Designing a minibinder for a bacterial helix-turn-helix protein

Our target is a bacterial protein containing a helix-turn-helix (HTH) domain, and the sequence here may be just one domain of it. The site combines an arginine-rich helical face with neighbouring strands, so it offers positive charge, hydrophobic side chains and backbone for hydrogen bonding.

The target: MNQQITKTSRILSVYHLFLHCEEVSYQEFTLNFGVSQRTALRDIRLLQQTGVLETRWDQARQAFVPVTLEPFPMEVQKNKTRQKYLEKLRRLCILMRRMGWEDYENGTNKVELYRALFPGIPDRTRQRDFKELEQLGYEVWYERGFEDEPGRWHYDIPSAYGLATIPGMRC

The starting binder, 68 residues long: SRREEELEEAVVQVIQENQRLTSSEIARILFEALQARGVSREEIERLFELFEGYPHAQFVLEAVLEMV

Every structure and outcome we discuss is computed, not measured. Each variant makes one swap in the best design so far, which I call the working design.

1. We begin with tyrosine in place of His56, which sits in the binder's fourth helix against target Trp57. In predicted binding, this variant underperforms the working design. It has no reliable placement on the target, so we can only suspect that the larger ring fits poorly beside the tryptophan.

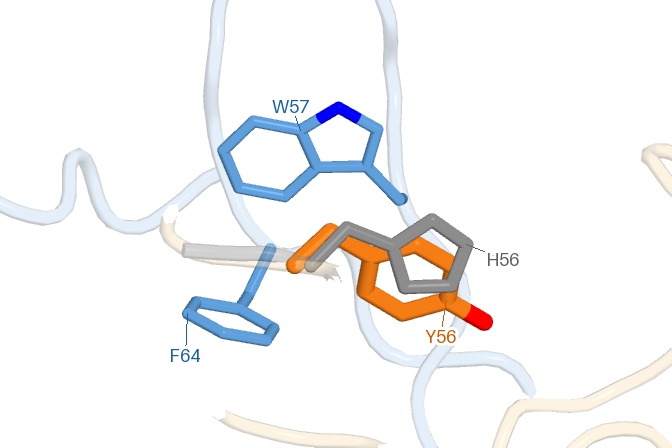
Tyrosine in place of His56 near target Trp57 and Phe64, with the old side chain gray, the new one orange and target residues blue. Here and below, any dashes link polar atoms that lie close in one sampled model; a bond that most other predictions lack is treated as absent in the text.

2. Next is isoleucine in place of Phe59, a fourth-helix residue nestled among target Leu41, Ile44, Arg45, Gln48 and Phe64. The modelled complex is likely looser than with the working design. Its geometry is uncertain, but a shorter, branched side chain may be unable to cover this patch.

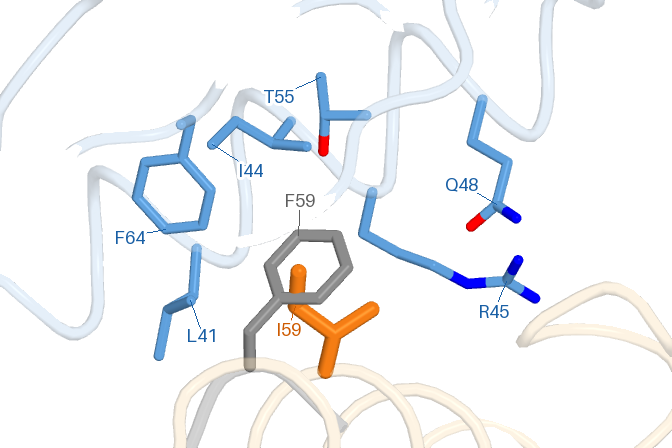
Isoleucine in place of Phe59, with target Leu41, Ile44 and Phe64.

3. One turn along, we have phenylalanine in place of Ala63, which touches target Arg45. According to the prediction, this variant binds worse than the working design. No dependable arrangement emerges, perhaps because a ring needs more room than there is here.

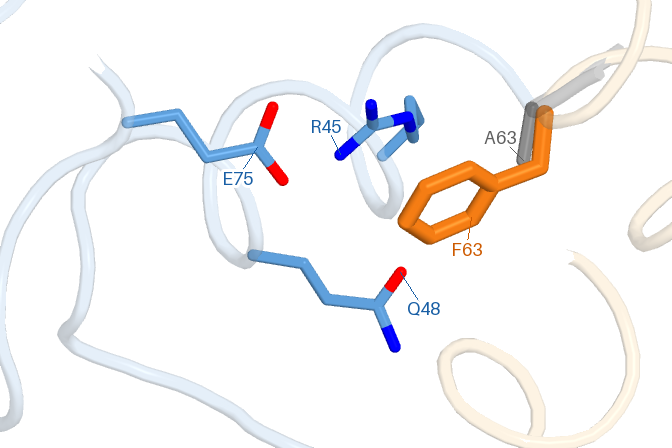
Phenylalanine in place of Ala63, with target Arg45 and Gln48.

4. Now take leucine in place of Phe59, whose ring reaches target Leu41, Ile44, Arg45, Gln48 and Phe64. Once this swap is made, the binder is expected to grip more loosely than the working design. Leucine loses Gln48 and Phe64, and the hydrogen bonds of binder Ser23 and Ser24 rearrange. Hydrophobicity alone seems insufficient without the ring's shape and reach.

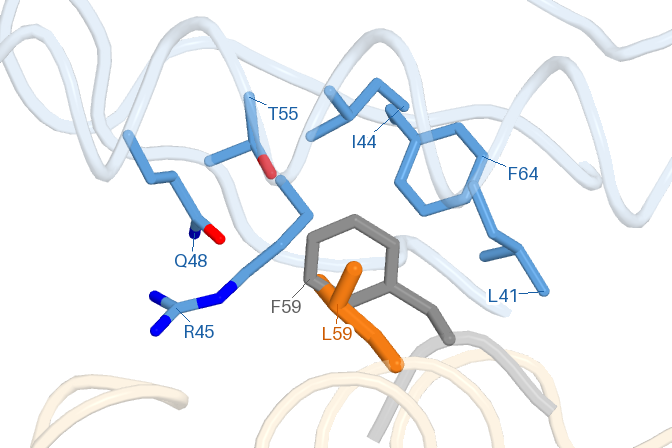
Leucine in place of Phe59, with target Leu41, Ile44, Arg45, Gln48 and Phe64.

5. In the second helix comes valine in place of Ser23, which hydrogen-bonds to target Thr55 through both backbone and side chain. The predicted binding outlook is likely neutral. Valine keeps only the backbone-to-backbone bond, while neighbouring contacts shift. The hydroxyl appears dispensable, but with nothing gained, serine stays.

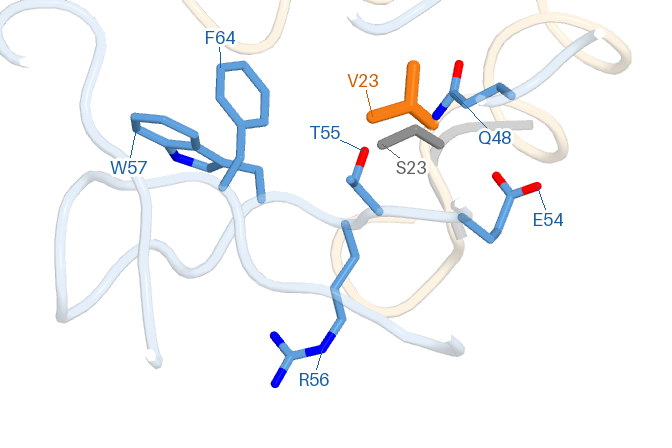
Valine in place of Ser23, with target Glu54, Thr55 and Arg56.

6. Consider arginine in place of Phe48, which leans from the third helix onto target Arg38 and Leu41. If this swap were made, predicted binding would probably be compromised. The binder cannot be placed with confidence, and a plausible cause is that a positive charge now faces Arg38 where a hydrophobic surface used to be.

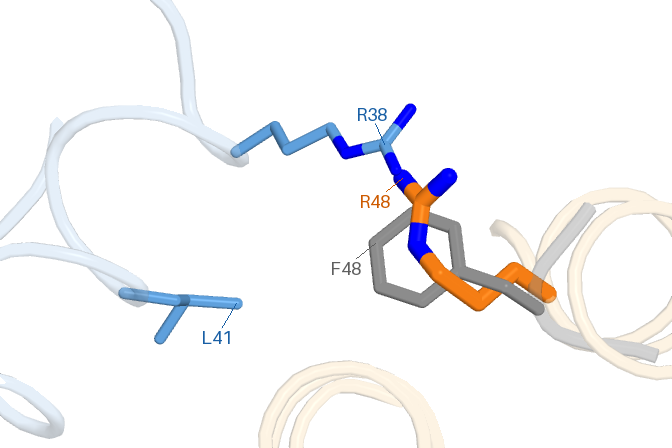
Arginine in place of Phe48, with target Arg38 and Leu41.

7. Here is tyrosine in place of Thr22, a loop residue resting on Glu54 and Val67 in the target's strands. This variant's computed binding underperforms the working design by a wide margin. We have no trustworthy contacts to inspect, though the bulky ring might keep binder Ser23 and Ser24 from reaching their partners.

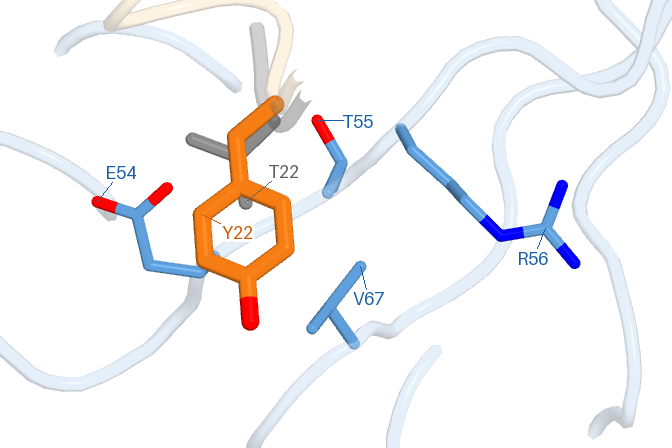
Tyrosine in place of Thr22, with target Glu54, Thr55 and Val67.

8. We return to the patch around target Leu41, Ile44 and Phe64, with tryptophan in place of Phe59. The predicted complex is likely looser than with the working design. How it assembles is unclear, but the fused rings may be too large for a space that suits phenylalanine.

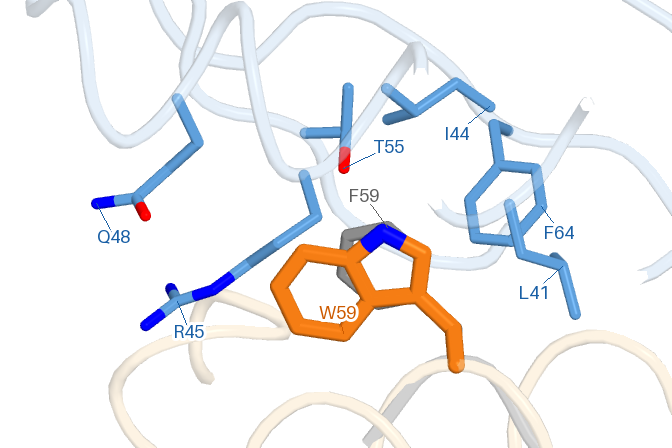
Tryptophan in place of Phe59, with target Leu41, Ile44, Thr55 and Phe64.

9. Next door is tyrosine in place of Gln58, which only grazes target Leu41. The prediction has this variant binding worse than the working design. It yields no convincing bound structure, so the contacts offer no explanation.

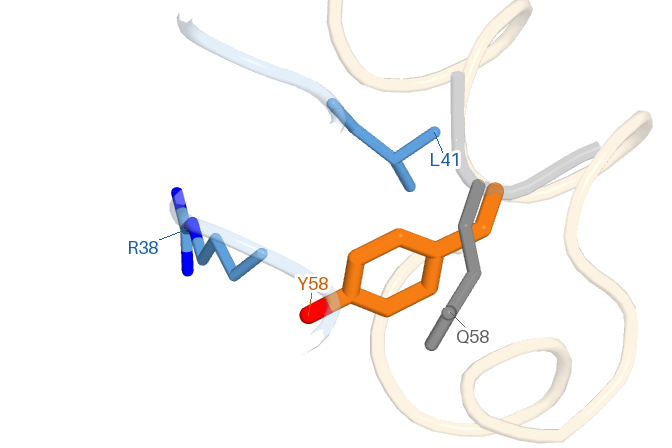
Tyrosine in place of Gln58, with target Arg38 and Leu41.

10. Now we have alanine in place of Val64, a fourth-helix residue with no lasting contact with the target. With this swap made, the binder is predicted to grip more tightly than the working design. Alanine makes no steady contact either, although binder Glu62 now also presses against target Arg38. The effect is presumably indirect, perhaps a change in how the helix settles within the binder. Ala64 joins the working design.

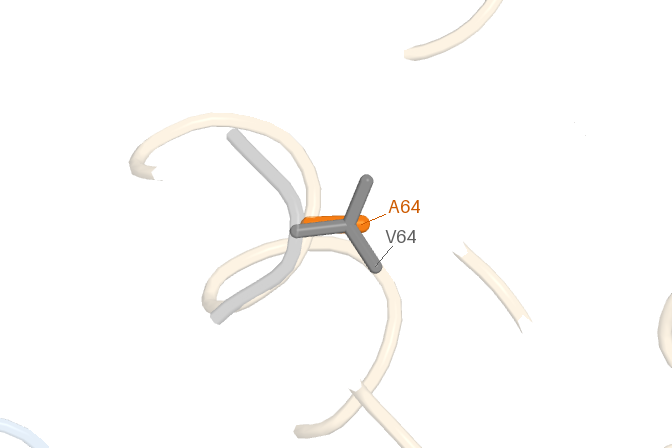
Alanine in place of Val64, with no target residue near enough to draw.

11. In the same helix comes alanine in place of Pro55, which lies against target Tyr26 and Trp57. The computed outlook for binding is likely negative. Alanine touches the same residues, so the contacts do not explain the loss. Proline's rigid ring may help hold the local shape, and we keep it.

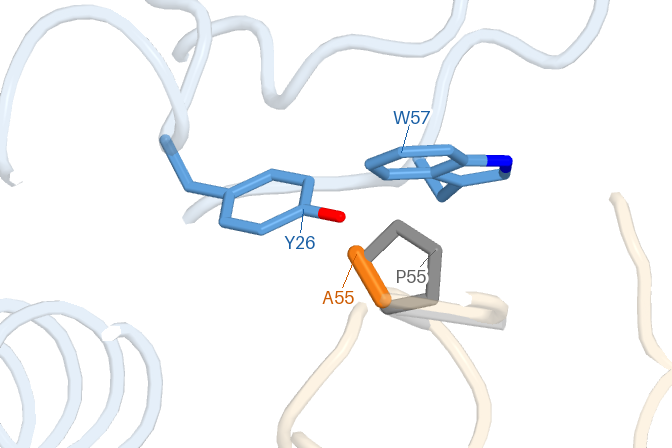
Alanine in place of Pro55, with target Tyr26 and Trp57.

12. Take isoleucine in place of Glu62, a fourth-helix residue that both lies against and forms salt bridges with target Arg38 and Arg42. Were this swap made, modelled binding would probably improve. The salt bridges go, isoleucine settles against target Arg38 and Leu41, and binder Phe48 lets go of Leu41. Exposed salt bridges compete with water, so covering leucine and the hydrocarbon stem of arginine may be worth more here. Ile62 is carried forward.

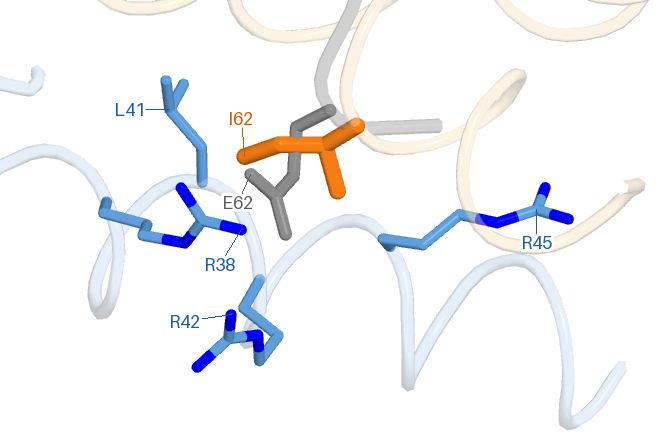
Isoleucine in place of Glu62, with target Arg38, Leu41, Arg42 and Arg45.

13. Over in the first helix is arginine in place of Val12, which has no regular partner on the target. This variant's predicted binding parallels that of the working design. Arginine finds no partner either, which probably accounts for the indifference. Valine remains.

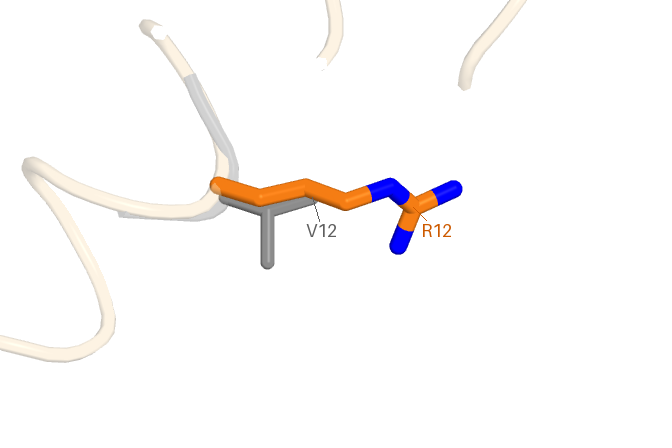
Arginine in place of Val12, with no target residue close enough to show.

14. Next comes valine in place of Phe48, which by now touches only target Arg38. The computed complex is likely no different in tightness from the working design's. Valine still meets Arg38, whose salt bridge moves from binder Glu45 to Glu52, and binder Gln58 closes on target Leu41. Recalling the arginine variant, I infer that nonpolar character matters more than size here, though the working design has changed in between. Phe48 stays.

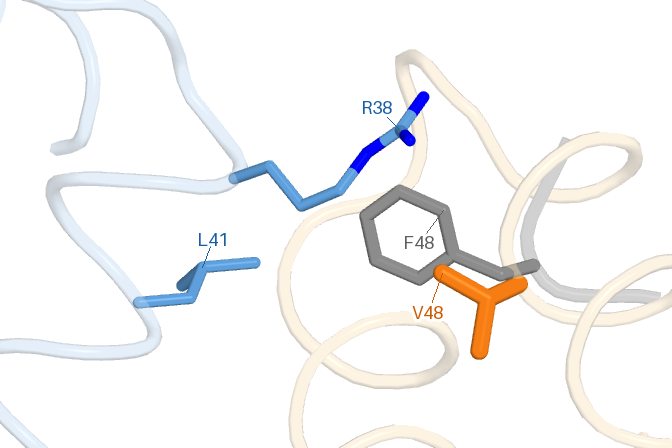
Valine in place of Phe48, with target Arg38 and Leu41.

15. With Ala64 and Ile62 present, we revisit tryptophan in place of Phe59, still seated among target Leu41, Ile44, Arg45, Gln48 and Phe64. According to the prediction, this variant binds far worse than the working design. Tryptophan gains a hydrogen bond to the backbone of Leu41 but loses Gln48, and binder Ser23 loses its side-chain bonds to target Thr55. Since valine was tolerated at position 23, those lost bonds are more likely a symptom of an oversized ring displacing the binder than the cause.

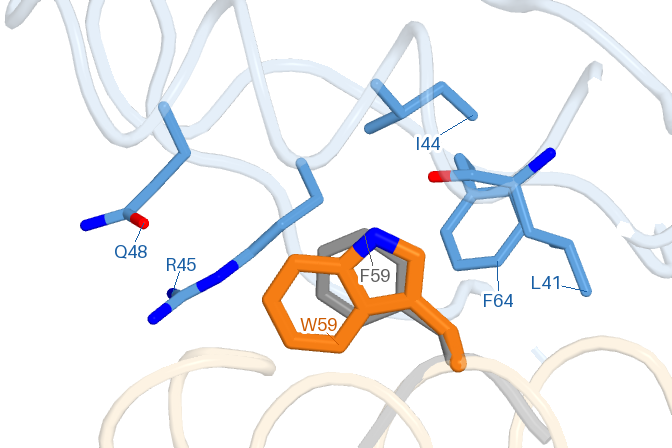
Tryptophan in place of Phe59, with target Leu41, Ile44, Arg45, Gln48 and Phe64.

16. Late in the fourth helix is aspartate in place of Glu66, which forms a salt bridge with target Arg45 and a hydrogen bond with Gln49. Once the swap is made, the binder is expected to hold on more tightly than the working design. Aspartate keeps those partners and adds a salt bridge to target Arg42, formerly paired with binder Glu62. The shorter side chain seems to position the same charge better between the arginines. Asp66 enters the working design.

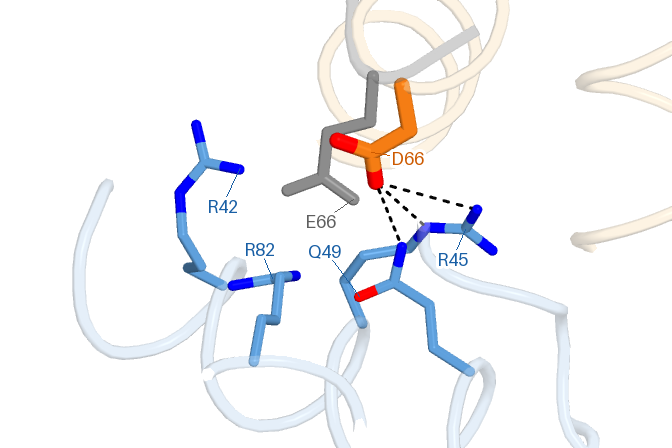
Aspartate in place of Glu66, with target Arg42, Arg45 and Gln49.

17. In the third helix we have tryptophan in place of Glu45, which makes a salt bridge with target Arg38. The predicted binding outlook is likely negative. Tryptophan lies against the arginine but cannot balance its charge. At this position, charge pairing apparently counts for more than added surface, and glutamate stays.

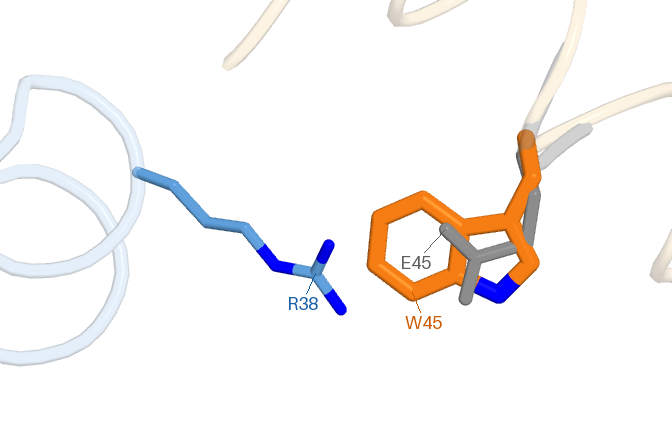
Tryptophan in place of Glu45, with target Arg38.

18. Now consider serine in place of Ala63, the residue beside target Arg45. If this swap were made, computed binding would probably be untouched. Serine keeps that contact, while binder Ile62, which by now touches Arg45, trades it for target Arg42. Together with the phenylalanine variant, this suggests that small size is what matters. We retain alanine.

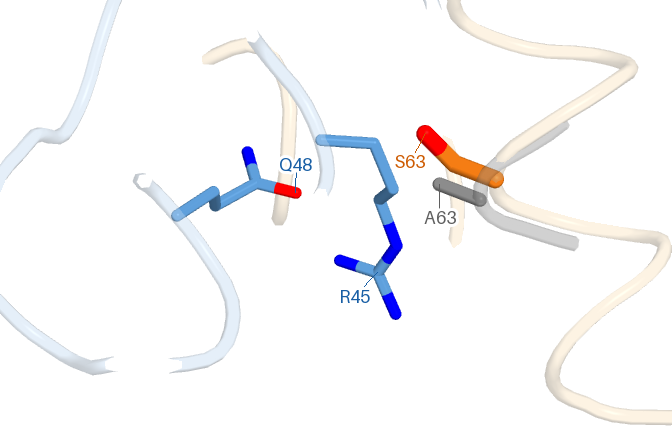
Serine in place of Ala63, with target Arg45 and Gln48.

19. We turn to asparagine in place of Glu52, a loop residue that just brushes target Gln37. In predicted binding, this variant matches the working design. Asparagine's contact is equally faint, suggesting that the charge contributes little here, and the swap is not kept.

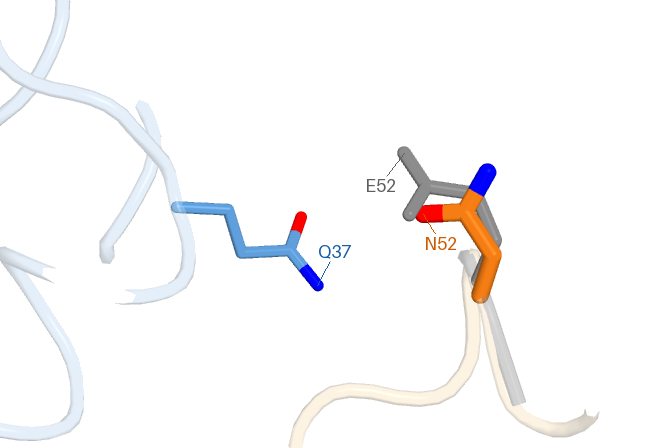
Asparagine in place of Glu52, with target Gln37.

The best design overall carries alanine in place of Val64, isoleucine in place of Glu62 and aspartate in place of Glu66. It is predicted to bind far better than the starting binder, and its interface is modelled with confidence.

Its sequence: SRREEELEEAVVQVIQENQRLTSSEIARILFEALQARGVSREEIERLFELFEGYPHAQFVLIAALDMV

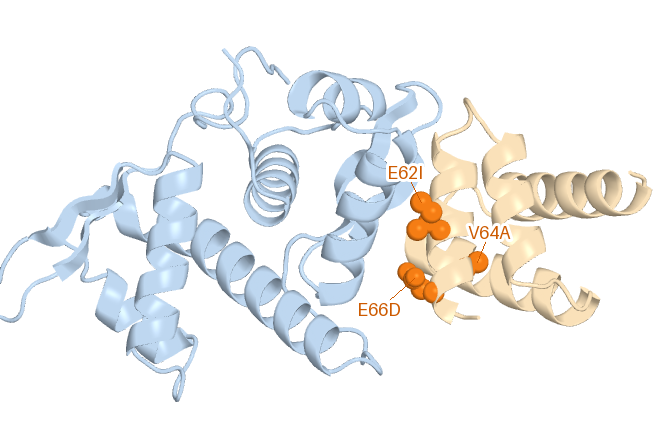
The whole final complex, with the target pale blue, the binder pale orange and the changed side chains as orange spheres.

So what does this target want from a binder? The predictions favor a helix centred on Phe59, whose ring covers target Leu41, Ile44, Arg45, Gln48 and Phe64. Isoleucine, leucine and tryptophan all fall short there. Around it, they favor a hydrophobic Ile62, which ends up against target Leu41 and Arg45, a small residue at 63, and alanine over valine at 64, away from direct contact. Binder Pro55 and His56 are best left against target Trp57, and binder Gln58 finishes with a hydrogen bond to target Gln37.

For charge, the predictions favor well-placed acids: binder Asp66 between target Arg42 and Arg45, and binder Glu45 facing target Arg38, with a nonpolar residue nearby at 48. Along the target's strands, they favor a compact Thr22 on the binder, followed by Ser23 pairing its backbone with target Thr55, and Ser24 bonding to target Gln48 and Glu54. The things to avoid, on this computed evidence, are larger aromatic side chains at binder positions 22, 45, 56, 58, 59 and 63, and a positive charge at 48 facing the target's arginine-rich helix.